# Minibinder variants against pseudoazurin

The target is pseudoazurin from Alphaproteobacteria.

Target sequence: MLTKLMMTAALALTATLAQAETIEVHMLNKGEAGAMVFEPAFVAAQPGDVIHFIPTDKGHNVEAIEGMVPDGVEGFKSKINAEFELTVDAEGVYGIKCTPHYAMGMVALIQVGAPVNLDEAEAVRQRGKAQARMADLIAQVE

Starting binder sequence: MPIEEMNLDELLAYLRQQDNPEARFILEWYDEDYAARVARFSEATRAELAEDLRTPYRYWRKYGNQ

Co-folded model of the target and the binder:
Amino acid sequence: MLTKLMMTAALALTATLAQAETIEVHMLNKGEAGAMVFEPAFVAAQPGDVIHFIPTDKGHNVEAIEGMVPDGVEGFKSKINAEFELTVDAEGVYGIKCTPHYAMGMVALIQVGAPVNLDEAEAVRQRGKAQARMADLIAQVE
Amino acid sequence: MPIEEMNLDELLAYLRQQDNPEARFILEWYDEDYAARVARFSEATRAELAEDLRTPYRYWRKYGNQ
Repeated sequence: MLTKLMMTAALALTATLAQAETIEVHMLNKGEAGAMVFEPAFVAAQPGDVIHFIPTDKGHNVEAIEGMVPDGVEGFKSKINAEFELTVDAEGVYGIKCTPHYAMGMVALIQVGAPVNLDEAEAVRQRGKAQARMADLIAQVE
Repeated sequence: MPIEEMNLDELLAYLRQQDNPEARFILEWYDEDYAARVARFSEATRAELAEDLRTPYRYWRKYGNQ
């Protein structure tokens, strides 16, 4: 009857909501997409997850792309060569760049739950080869 | 000439004379297909690109393996 199904659904939902995930993203001089990449470049996350950016190669950082974070989320900019953890609480897409390598295409996109700011994010002008790479990442948003 | 004063063509020529990994990555990134597109850029857009490419080299000089 409905009681058993509701208990199962509630437990599954509770387990999902109670467990924050840490998702590793490597900062690389060269990866599958070419020079200067985050890997993975597209991250699907849930509110409460932590994105752990690892400076596997030197010379990189993590910076929010202006206009590509959910409303109420402050911009962030990590130091070069630093590990950086980003806790994502607000739903939406988070556009990421490496400050010095943005025009070279060093970008990532994090989708946290519902992509509530996708239209705004799509409107942001990208630099250099980041335009094509970001378009590919945006196309992965569900 | 300081790289801050170089236009795009001067910057690329400068980078071709450097023996370091960052110059190599920038020059590999600036491939023939992209260069053909850049040939049609306005002077303003080329100036923006010059700044975009100076930035990674400036950071490497400050934070590279020196």

All structures and binding effects described here are computed predictions, not experimental observations.

## W29V

The replacement W29V, in binder helix 2, is predicted to boost binding. Trp29 lies against target Met104 and Lys129 and forms hydrogen bonds with both, whereas valine keeps only the nonpolar contact with Met104. Target Lys129 leaves binder Asp31 and Tyr34 and forms a salt bridge with Asp33, so removing the bulky indole may let this region settle more favorably. The variant becomes the working design.

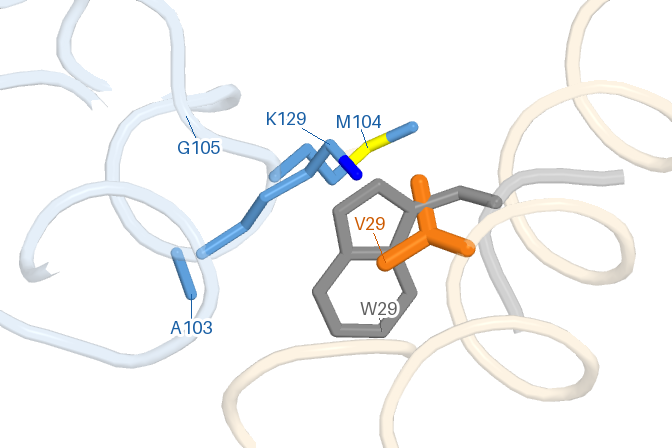
W29V is shown with the old side chain in gray, the new one in orange, and target Ala103, Met104, Gly105 and Lys129 in blue. These views use one predicted model apiece and draw its polar contacts as dashes; the text follows the consensus of the predictions, so the two can differ.

## D33M

With D33M in helix 2, the variant scores far below the working design. Methionine cannot reproduce the salt bridge from Asp33 to target Lys129. That loss may contribute in this sequence, but the binder cannot be placed reliably, so its new contacts are unknown. Asp33 is retained.

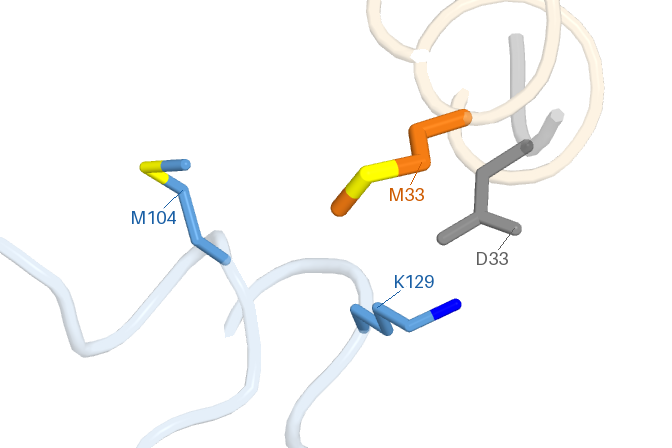
D33M is overlaid on the working design's pose, beside target Met104 and Lys129.

## E28Y

Predicted binding is much weaker with E28Y. Glu28, in helix 2, only grazes target Lys30, while tyrosine rests against target Ala35. The binder shifts and its Asp33 loses the salt bridge to target Lys129, suggesting that the ring fits only at the expense of the wider interface. The replacement is dropped.

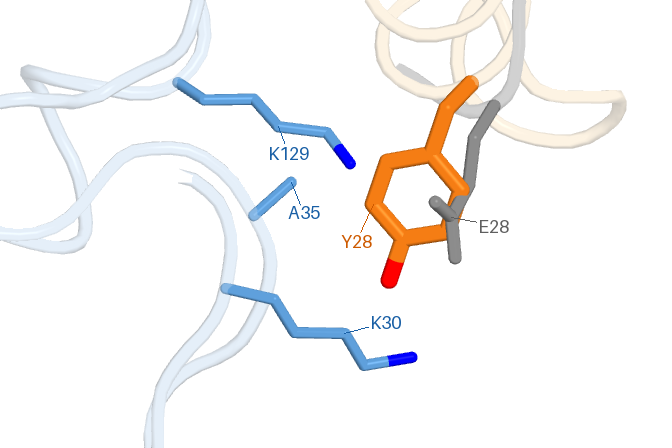
E28Y appears with target Lys30, Ala35 and Lys129.

## E22W

E22W, also in helix 2, is predicted to diminish binding sharply. Glu22 forms a hydrogen bond with target His101, which tryptophan trades for contact with target Asn29 and Met36. Binder Asp33 also separates from target Lys129. The added surface apparently cannot make up for these polar interactions, and Glu22 stays.

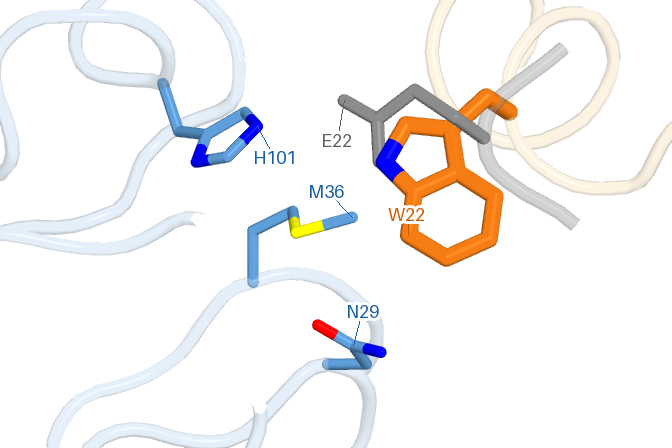
Target Asn29, Met36 and His101 are drawn around E22W.

## F25I

The F25I variant scores below the working design and is set aside. From helix 2, the Phe25 ring spans target loop residues Asn29, Ala35 and Met36, but isoleucine reaches only Met36. A salt bridge between binder Glu48 and target Arg127 also disappears. Hydrophobicity alone seems insufficient here without the breadth of the ring.

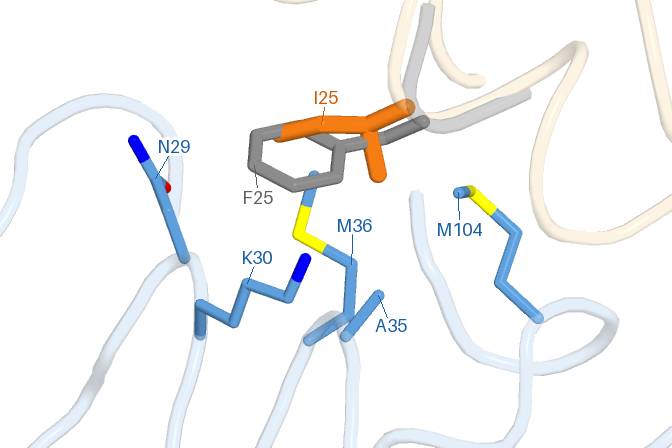
F25I is shown with target Asn29, Lys30, Ala35, Met36 and Met104.

## F25D and Q66E

Together, F25D and Q66E make predicted binding much weaker. Asp25 keeps only the contact with target Met36, and binder Asp33 loses target Lys129. At the binder's C-terminus, Glu66 forms a backbone hydrogen bond to target Lys58, which Gln66 only brushes. Putting a charge where the ring covered largely nonpolar surface is a plausible cost, although neither replacement is isolated. Neither is kept.

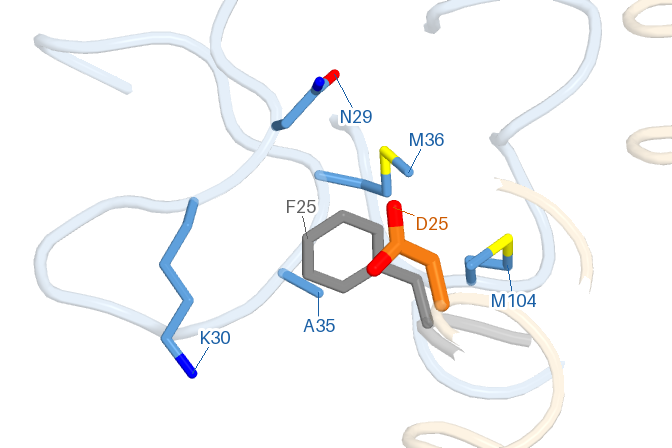
F25D is shown among target Asn29, Lys30, Ala35, Met36 and Met104.

## R61L

R61L, in helix 3, scores above the working design. Neither arginine nor leucine makes persistent contact with the target, so the contacts do not explain the gain. An effect on the binder's own fold or overall charge is possible. Leu61 joins Val29 in the working design.

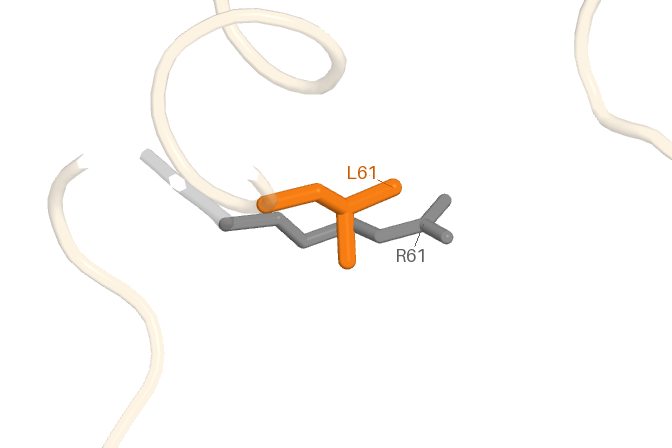
R61L is shown with no target residue near enough to be drawn.

## E22L and E28W

The pair E22L and E28W, both in helix 2, is predicted to diminish binding greatly. In the working design, Glu22 forms a hydrogen bond with target His101, and Glu28 now makes a salt bridge with target Lys30. Leucine and tryptophan remove both carboxylates, a likely cost. The variant has no dependable modelled position on the target, so its contacts are unknown and the effects of the two replacements cannot be separated. Both glutamates are retained.

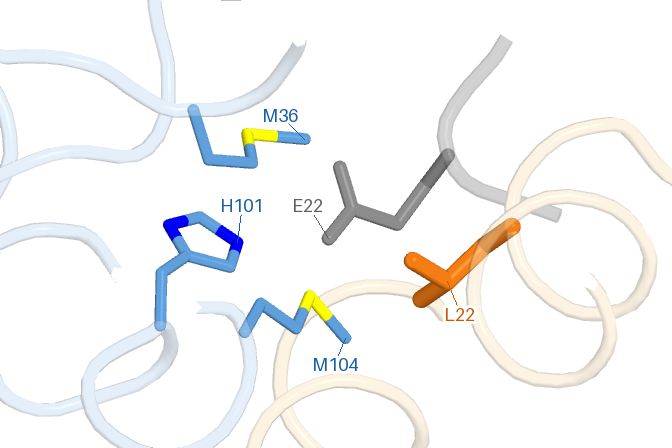
E22L is drawn with target Met36, His101 and Met104.

## P21E

The helix 2 replacement P21E makes predicted binding weaker. Pro21 has no stable partner on the target, and glutamate adds a hydrogen bond to target Asn29. However, target Lys129 loses its salt bridge with binder Glu32 and its close packing with Asp33, meeting binder Val29 and Tyr34 instead. This rearrangement may outweigh the new bond. Pro21 remains.

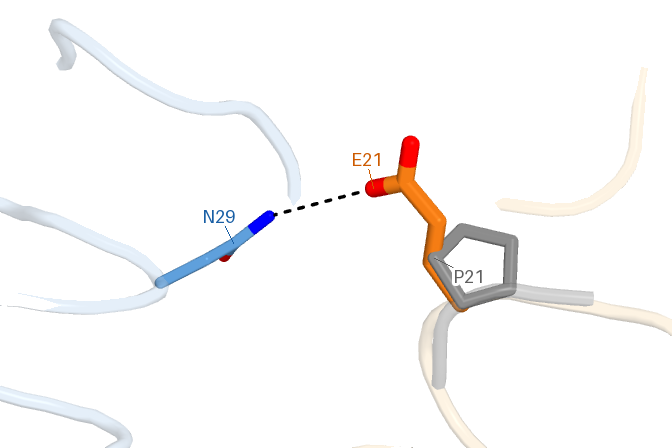
P21E appears beside target Asn29.

## D33M with Leu61 present

Applied to the working design that carries Leu61, D33M leaves predicted binding about the same. Methionine gives up the salt bridge from Asp33 to target Lys129 but still lies against that residue. Elsewhere, binder Phe25 loses contact with target Lys30, and binder Ile26 with target Met104. Packing along the lysine's hydrocarbon chain may offset the lost charge pair. The contrast with the earlier D33M variant suggests that the effect depends on the rest of the binder. Asp33 stays in the working design.

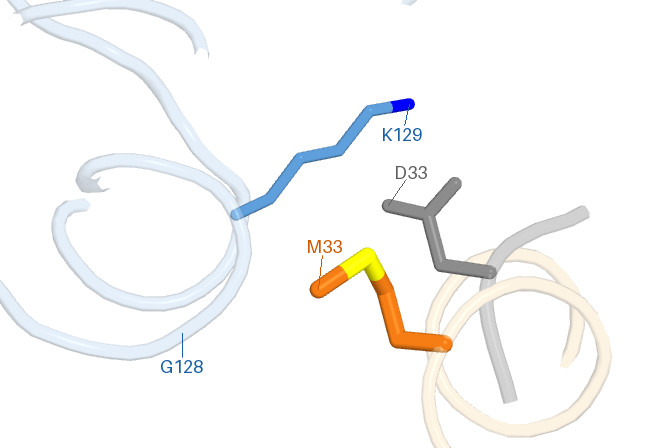
D33M is shown next to target Gly128 and Lys129.

## Y34Q

The Y34Q variant scores roughly level with the working design. Tyr34, in helix 2, only skims target Ala103, Gly128 and Lys129, and glutamine makes no lasting contact. The salt bridge from binder Asp33 to target Lys129 is also lost. Neither the peripheral ring nor this charge pair appears essential in this design. The replacement is not carried forward.

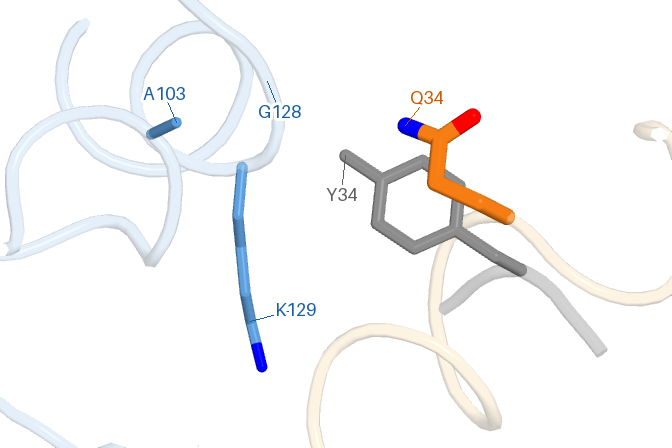
Target Ala103, Gly128 and Lys129 are drawn near Y34Q.

## I26M and Y59L

With I26M and Y59L combined, predicted binding is far weaker. Ile26, in helix 2, sits against target Met104, while Tyr59, in helix 3, covers target Ile80 and Pro100. The variant's placement is too uncertain to assign new contacts. A more flexible chain at position 26 and the loss of the ring at position 59 could each loosen nonpolar packing, but neither is tested alone. Both replacements are discarded.

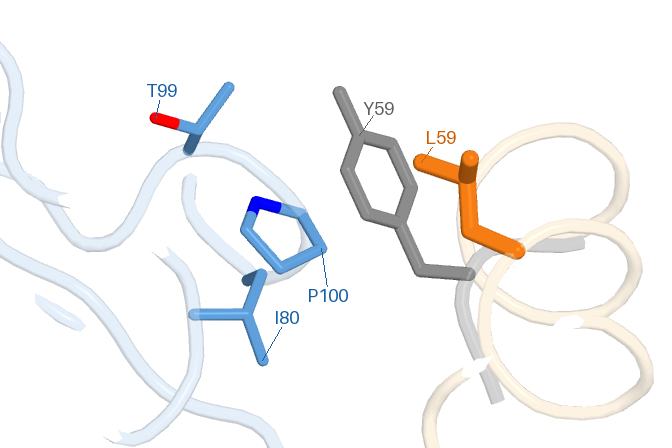
Y59L appears with target Ile80, Thr99 and Pro100.

## D52P

D52P scores far below the working design. Asp52, in helix 3, touches target Ala103 and forms a salt bridge with target Arg127, and proline keeps only the first of these contacts. Target Lys129 also loses its salt bridge to binder Glu32 and its packing with Asp33, while binder Val29 and Tyr30 gain contacts with target Lys129 and Met104, respectively. Besides removing the charge, proline lacks a backbone amide hydrogen and may distort the helix. Asp52 is kept.

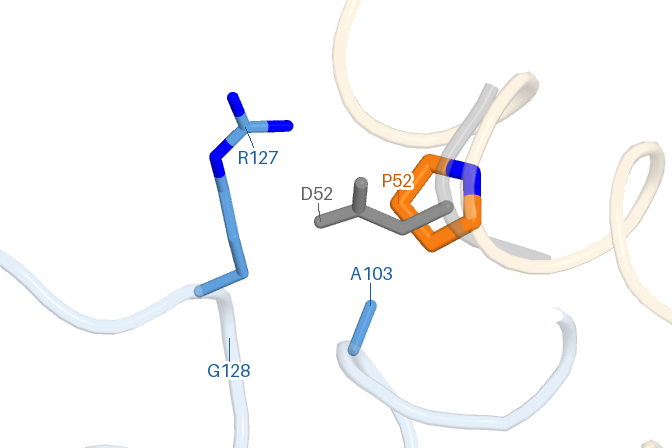
D52P is shown with target Ala103, Arg127 and Gly128.

## E22D

E22D is predicted to diminish binding substantially. Aspartate preserves the charge of Glu22 but is one methylene shorter, and it only brushes target Met36 and His101 without making the hydrogen bond to the histidine. Together with the other variants at this position, this suggests that the side chain needs both a suitable polar group and enough reach. The working design keeps Glu22.

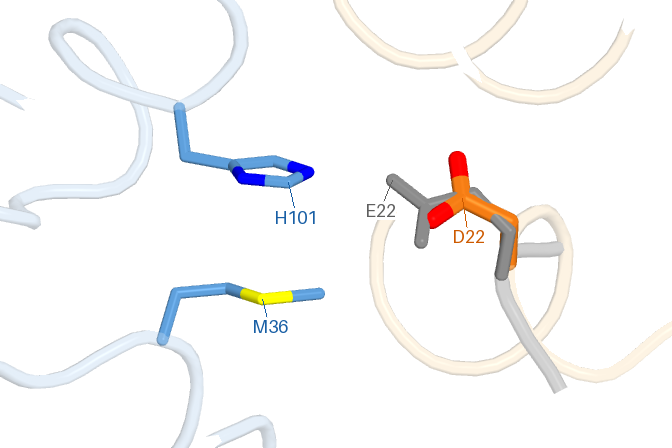
E22D is drawn beside target Met36 and His101.

## E28D

Predicted binding is weaker with E28D. Glu28 forms a salt bridge with target Lys30, whereas the shorter aspartate finds no consistent partner, and binder Phe25 also loses contact with that lysine. Target Lys129 gains contact with binder Val29 but loses its salt bridge to Glu32 and its packing with Asp33. Length again seems to matter even when charge is conserved, and Glu28 remains.

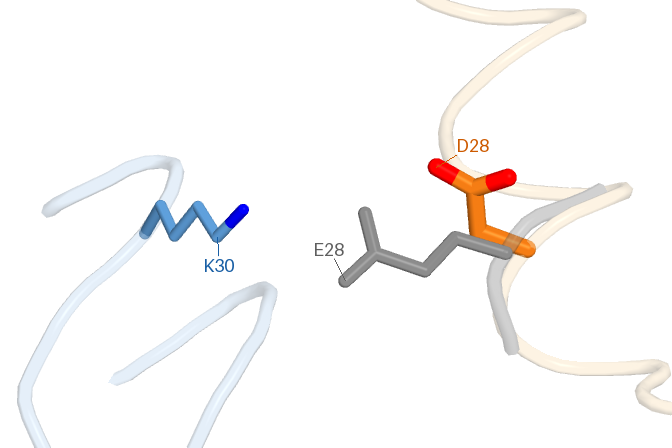
E28D appears next to target Lys30.

## V29F and D33M

The combination of V29F and D33M, both in helix 2, is predicted to boost binding. Val29 contacts only target Met104, while phenylalanine extends across Ala103, Met104 and Lys129. Met33 lies against target Lys129 without the salt bridge of Asp33, and binder Phe25 loses contact with target Lys30.

Because D33M alone changes little in the same working design, the broader packing of Phe29 is the likelier source of the gain, although it may depend on Met33. The starting Trp29 is also aromatic yet scores below valine, so the smaller, wholly nonpolar phenyl ring may fit better, or the other sequence differences may matter. Both replacements are carried forward.

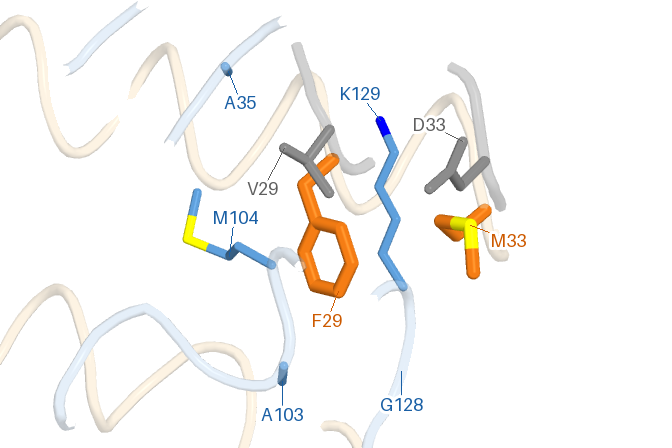
V29F and D33M are shown with target Ala35, Ala103, Met104, Gly128 and Lys129.

## W29F, D33M and R61L together

The last variant is the best overall. It differs from the starting binder by W29F, D33M and R61L, scores far above it, and has a confidently predicted interface.

Final binder sequence: MPIEEMNLDELLAYLRQQDNPEARFILEFYDEMYAARVARFSEATRAELAEDLRTPYRYWLKYGNQ

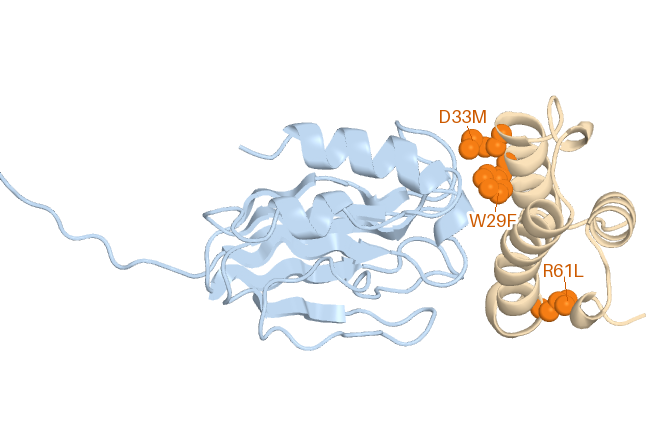
The whole final complex is shown with the target in pale blue, the binder in pale orange, and the side chains that differ from the start as orange spheres.

The predictions favor a binder with a nonpolar face bordered by acidic side chains. On helix 2, they favor phenylalanine at position 25, over target Asn29, Ala35 and Met36. They also favor phenylalanine at position 29, at least alongside Met33, covering target Ala103, Met104 and Lys129, with binder Ile26 also meeting Met104. On helix 3, Thr55, Pro56, Tyr59 and Tyr63 continue the packing across target Ile80, Thr99, Pro100 and Met104, although none is varied alone.

Among polar contacts, the predictions favor glutamate at position 22 to reach target His101, glutamate at position 28 near target Lys30, and aspartate at position 52 to pair with target Arg127. Binder Glu32 and Glu48, neither of them varied, add salt bridges, the first to target Lys129 and the second to target Arg125 and Arg127. Leucine is preferred to arginine at position 61 for reasons the contacts do not reveal, and with it present, position 33 accepts methionine and position 34 accepts glutamine.

The predictions argue against shortening Glu22 or Glu28, exchanging either for a bulky aromatic residue, removing the ring at position 25, or placing glutamate at position 21 or proline at position 52. They also disfavor I26M and Y59L in combination.